The site on this target, a putative zinc ribbon domain-containing protein from unclassified Bacteroidota, posed a mixed chemical problem. Its helices presented methionine, leucine and phenylalanine side chains among polar and charged groups, with loops alongside. A binder had to cover the greasy surface without leaving polar atoms stranded. All structures and changes in binding described here were computed, and none was checked by measurement.

Target: MEKQICQSCGITLTEENKGLNADKSQNEEYCHYCFNYGEFTEPKMTLDLQIKKLSEMAISNFNLSEDEALTMAKKTLPKLKRWQH

Starting nanobody: QVQLVESGGGLVQAGGTLKLSCAASGSSVSNLGMAWYRQAPGKQRELVASINVRDITDYADSVKGRFTISKDNAENTLYLRMNSLKPEDTAVYYCKATSLRDGLMSEYWGQGTQVTVSS

Numbering runs sequentially along each chain, without an antibody scheme. The nanobody's CDR2 lay against target residues S60 to N63, while its CDR3 spanned the helical surface and reached target T12 and Y33. Below, mutated residues are the nanobody's and their partners are the target's. Each trial was compared with the working design, the best so far.

## Trial 1: L100W

L100, in CDR3, rested against target F62 and M72. Against the working design, L100W was predicted to give a poorer binder. Tryptophan kept both partners, but nanobody T98 lost target N61, suggesting that the bulky ring displaced its neighbours.

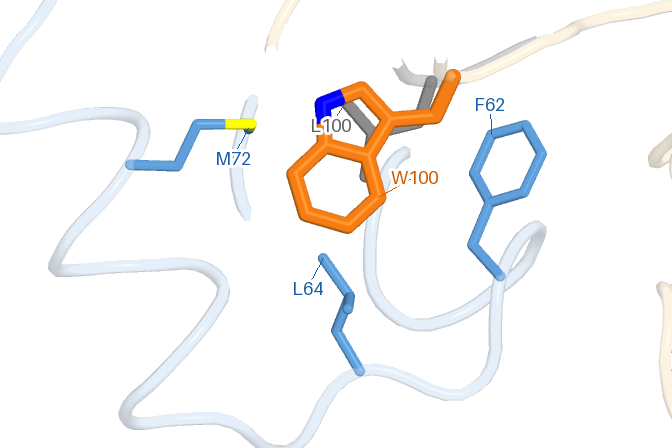
L100W beside target F62, L64 and M72, with the old side chain gray, the new one orange and target residues blue. Throughout, dashed lines are the polar contacts of just the one model drawn; the text goes by what most predictions agree on, which may be fewer bonds.

## Trial 2: L100Y

The same leucine, against F62 and M72, became tyrosine. Predicted affinity fell sharply. The local contacts survived, but target Y33 traded its hydrogen bond with nanobody E107 for one with nanobody W109. The loop probably had to shift to accommodate a rigid ring.

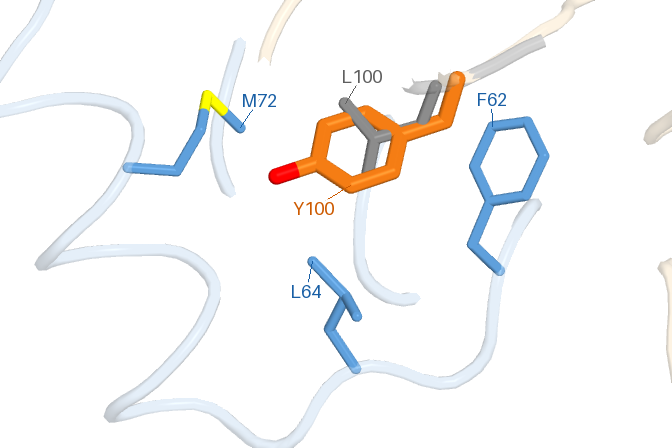
L100Y with target F62, L64 and M72.

## Trial 3: N31P, S99L, S106L

N31 in CDR1 and S99 in CDR3 only grazed target F62, whereas S106 hydrogen-bonded to T12. Of the two designs, the working one was the better predicted binder by far. The variant could not be placed reliably, and no single mutation could be blamed.

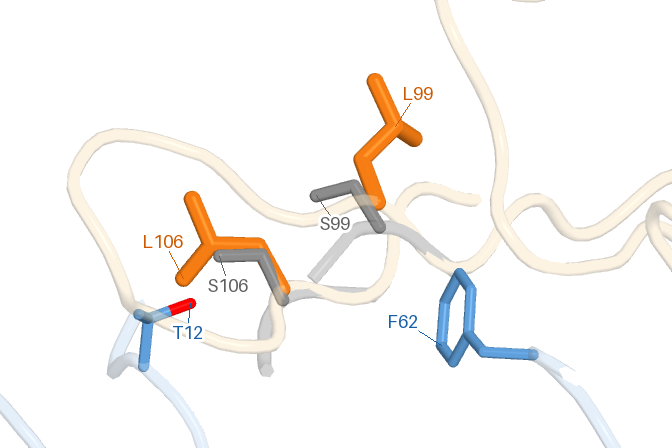
S106L and S99L with target T12 and F62, the variant laid onto the earlier design's pose.

## Trial 4: L100I

Isoleucine replaced the leucine touching target F62 and M72. The change was predicted to leave a much poorer binder. Both contacts remained, but nanobody T98 lost target N61 and nanobody M105 lost target A58. Branching next to the backbone may have unsettled the loop.

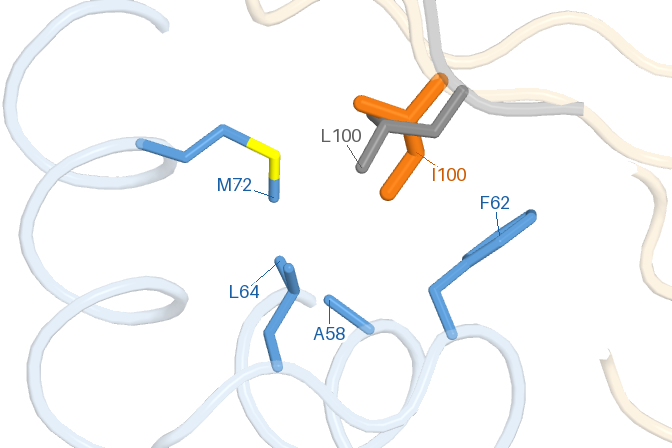
L100I with target A58, F62, L64 and M72.

## Trial 5: S106N

S106, which lay against target T12 and hydrogen-bonded to it, was changed alone. Computed affinity dropped steeply, and no trustworthy binding mode emerged. Asparagine can also hydrogen-bond, so serine's small size and short reach probably mattered.

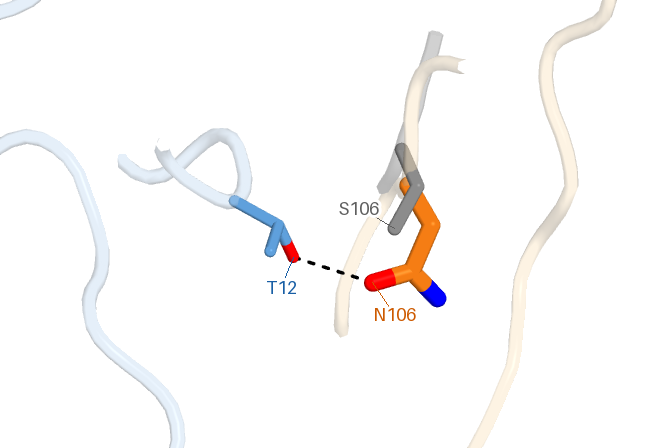
S106N with target T12.

## Trial 6: G103S, L104P, S106T

In CDR3, G103 skimmed target M72 and T76, L104 leaned on K3 and I5, and S106 bonded to T12. The prediction strongly favored the working design, and the variant's placement was uncertain. Proline restricts the backbone and threonine adds a branch, but their effects could not be separated from that of losing glycine.

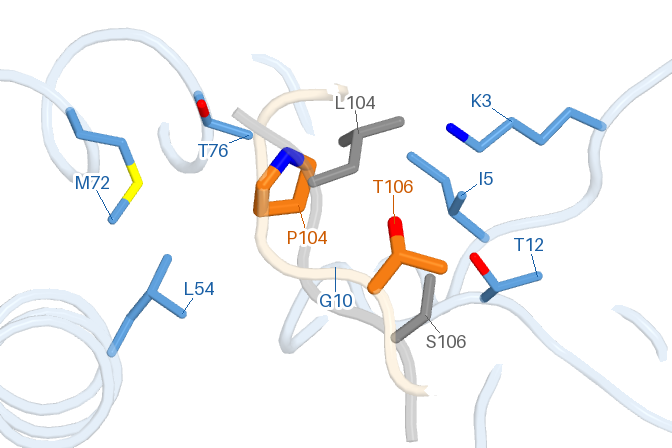
L104P and S106T with target K3, I5, T12 and nearby residues.

## Trial 7: N31R, T98S, L104I

N31 brushed target F62, T98 touched N61 and F62, and L104 met K3 and I5. The variant was predicted to bind about as well as the working design and was not kept. R31 stayed peripheral, S98 made only glancing contact, and I104 retained I5. Nanobody M105 gained a backbone hydrogen bond to target T12, so gains may have offset losses.

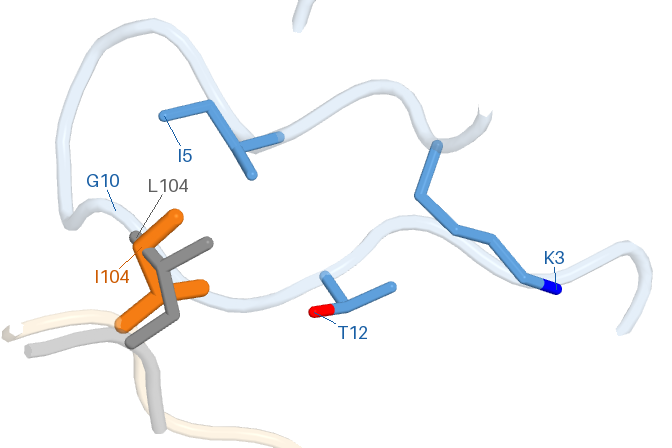
L104I with target K3, I5, G10 and T12.

## Trial 8: L100G, G103S, L104R

L100 covered target F62 and M72, G103 sat loosely by M72 and T76, and L104 touched K3 and I5. Modelled affinity was greatly reduced, with no dependable pose. Removing two hydrophobic side chains was a plausible cause, though no mutation was isolated.

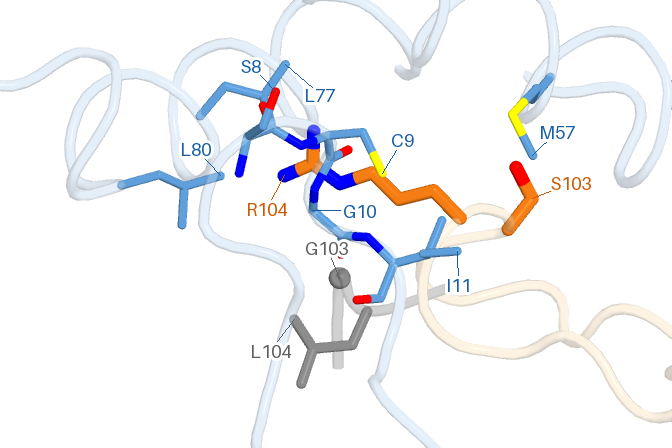
L104R and G103S with target G10, I11, M57 and nearby residues, the variant laid onto the earlier design's pose.

## Trial 9: L104E

Glutamate replaced the leucine lying against target K3 and I5. The working design was the far better predicted binder, and the variant found no convincing placement. Despite the nearby lysine, a carboxylate was probably a poor substitute for hydrocarbon against I5.

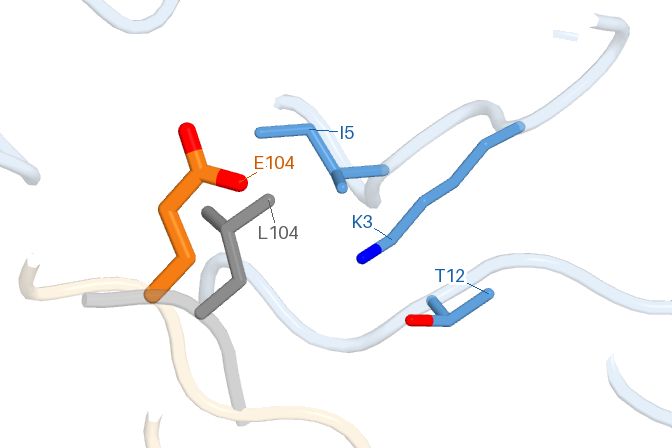
L104E with target K3, I5 and T12.

## Trial 10: G103Y

G103 had made only slight contact with target M72 and T76. Tyrosine was predicted to leave binding essentially unchanged and was not carried forward. It lay against M72 and K75 and added a hydrogen bond to T76 involving the backbone. There was evidently room here, but the new contacts did not explain the flat result.

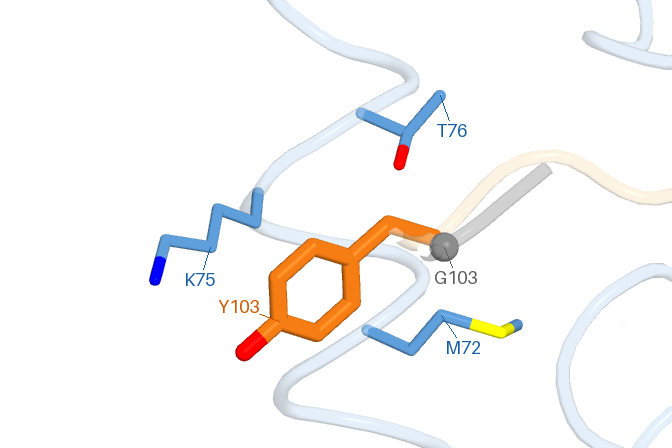
G103Y with target M72, K75 and T76.

## Trial 11: L100N

The leucine against target F62 and M72 became asparagine. Predicted affinity was much reduced. N100 kept F62 but lost M72, and new contacts elsewhere in CDR3 did not compensate. A polar amide probably suited this greasy patch badly.

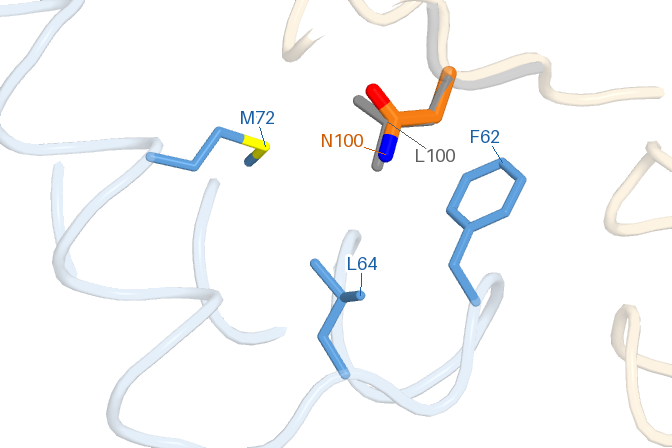
L100N with target F62, L64 and M72.

## Trial 12: V53L

V53, in CDR2, touched target F62 and shared a main-chain hydrogen bond with N61. The working design was predicted to bind better than the variant. Leucine touched both residues but lost that bond, perhaps because its longer side chain held the backbones apart.

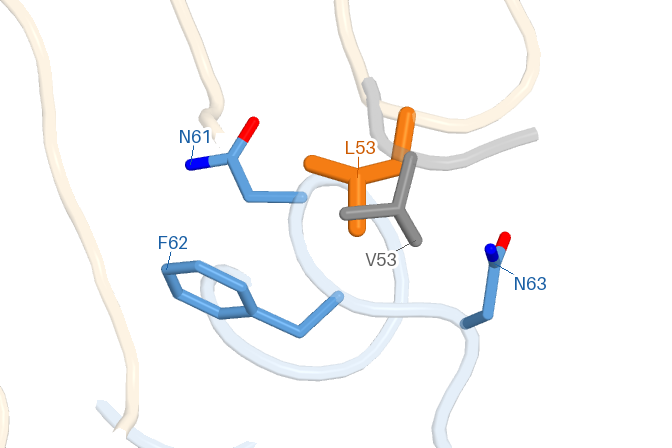
V53L with target N61, F62 and N63.

## Trial 13: T98L

T98, early in CDR3, sat against target N61 and F62. T98L was predicted to give a better binder and entered the working design. Leucine kept both partners and reached M57, while nanobody E107 gained a hydrogen bond to target N17. The longer, nonpolar side chain probably covered the helix more fully.

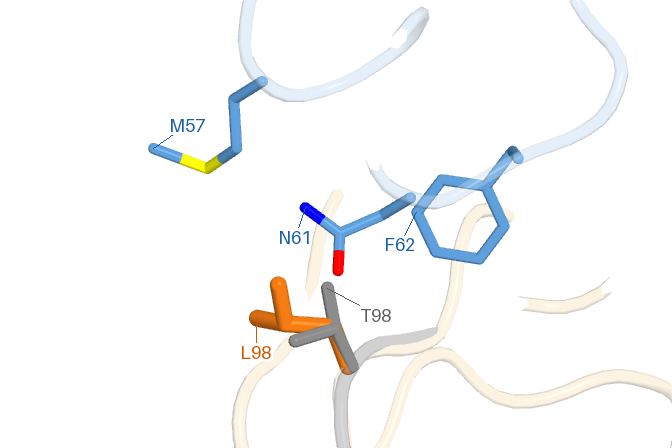
T98L with target M57, N61 and F62.

## Trial 14: G103D

The glycine skimming target M72 and T76 became aspartate. Computed affinity improved, and G103D was kept. D103 touched M72 and formed a salt bridge with K75, although nanobody L98 lost target M57 and nanobody L100 lost M72. Since tyrosine had reached the same lysine without benefit, charge pairing was the likely gain.

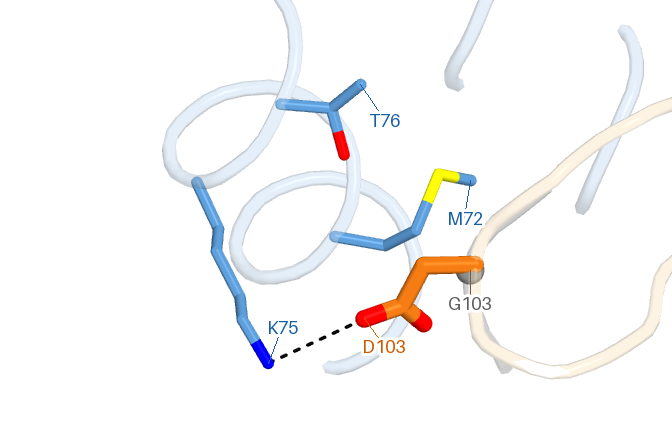
G103D with target M72, K75 and T76.

## Trial 15: N52D, L104F, S106K

N52, in CDR2, touched target N61 and hydrogen-bonded to the backbone of S60; L104 now touched K3, and S106 bonded to T12. The prediction favored the working design by a wide margin. F104 met I5, but D52 and K106 lost their predecessors' hydrogen bonds. Nanobody V53 switched its backbone bond from target N61 to S60, suggesting that CDR2 had slipped, though the responsible mutation was unclear.

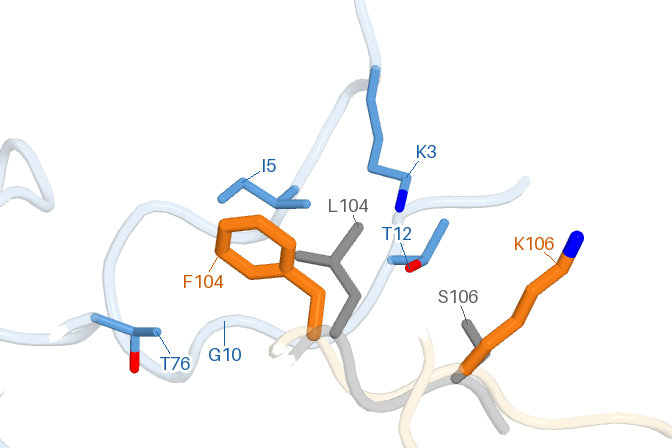
L104F and S106K with target K3, I5, T12 and nearby residues.

## Trial 16: L100I

Isoleucine was tried in the updated design, where L100 touched target F62 and L64. It was again predicted to give a poorer binder, though less severely. I100 met A58, F62 and M72 but lost L64. Leucine's shape apparently mattered beyond its hydrophobicity.

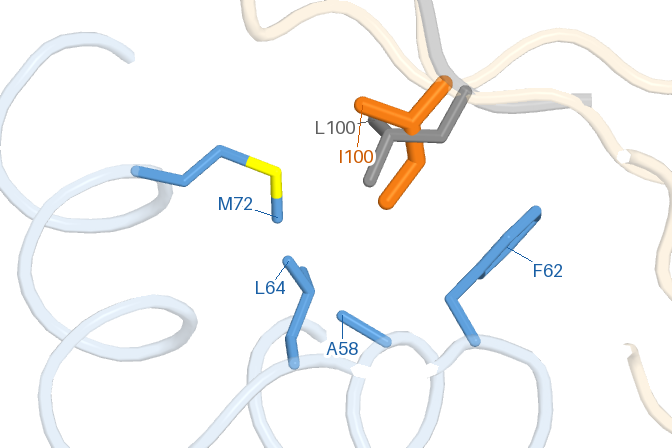
L100I with target A58, F62, L64 and M72.

## Trial 17: R54S, L104I, M105F

R54 leaned on target N63 and L104 on K3. M105 lay across L54, M57, A58 and F62, with its backbone bonded to that of T12. Predicted affinity rose, and all three mutations joined the working design. S54 hydrogen-bonded to N63, I104 met I5, and F105 kept methionine's partners while adding M72 and further hydrogen bonding to T12. Nanobody L98 and L100 regained target M57 and M72, respectively. Fuller hydrophobic packing may have helped, but the credit could not be divided.

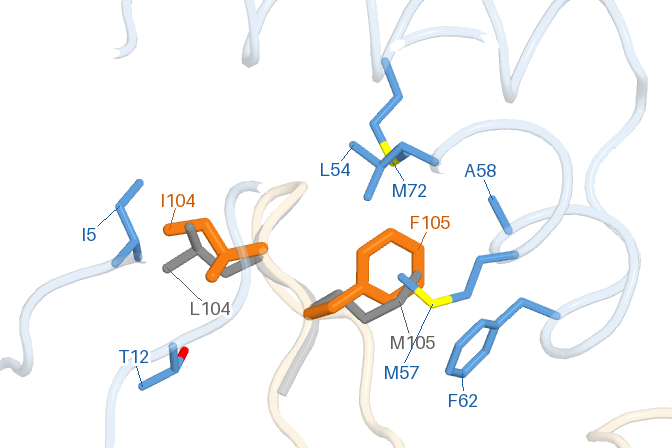
M105F and L104I with target I5, T12, L54, M57, A58, F62 and M72.

## Trial 18: N52I

N52 touched target N61 and hydrogen-bonded to the S60 backbone. Of the two designs, the working one was predicted to bind far better. Isoleucine touched both residues but could not make that bond, and nanobody S54 lost its bond to target N63. The amide had probably helped hold CDR2 in place.

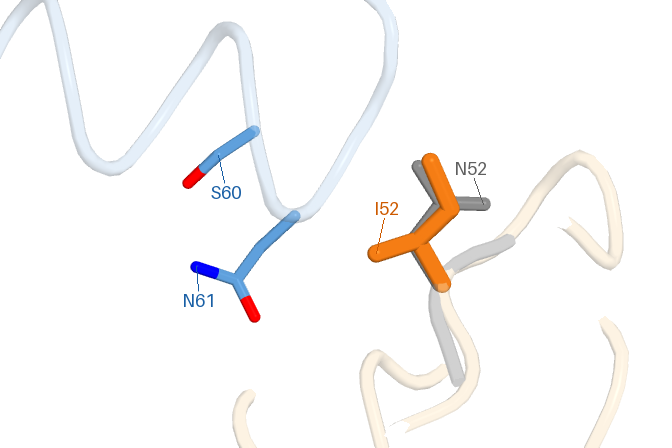
N52I with target S60 and N61.

## What the target wants

The best design carried R54S, T98L, G103D, L104I and M105F. It had a confidently modelled interface and was predicted to bind far better than the starting nanobody.

Final nanobody: QVQLVESGGGLVQAGGTLKLSCAASGSSVSNLGMAWYRQAPGKQRELVASINVSDITDYADSVKGRFTISKDNAENTLYLRMNSLKPEDTAVYYCKALSLRDDIFSEYWGQGTQVTVSS

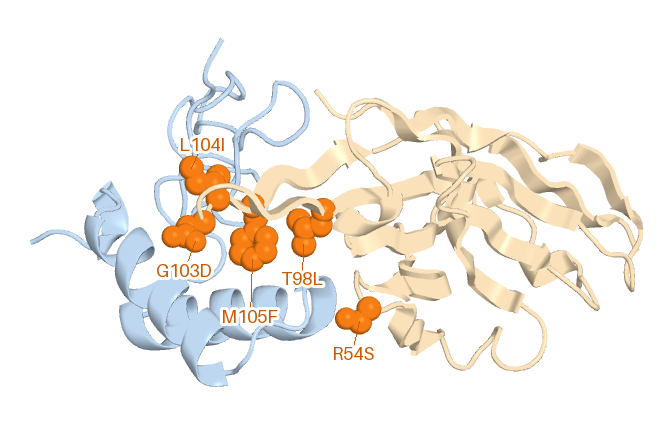
The final complex, with the target pale blue, the binder pale orange and side chains that differ from the start as orange spheres.

The predictions favored a hydrophobic centre, with nanobody L98, L100 and F105 covering the target surface around M57, F62 and M72. Leucine beat every alternative tried at 100. At the edges they favored an acid at nanobody 103, facing target K75, and an aliphatic side chain at 104, against target I5. Support for nanobody S54, I104 and F105 came only as a group.

They also favored preserving the polar anchors: nanobody N52 and the V53 backbone against target S60 and N61, and nanobody S106 and the backbone of 105 against target T12. Nanobody E107 bonded to target N17 and Y33 but was never varied. The changes to avoid, by these predictions, were aromatic, polar or beta-branched residues at nanobody 100, glutamate at 104, leucine at 53, loss of the amide at 52, and anything larger than serine at 106, although only asparagine was tested there alone.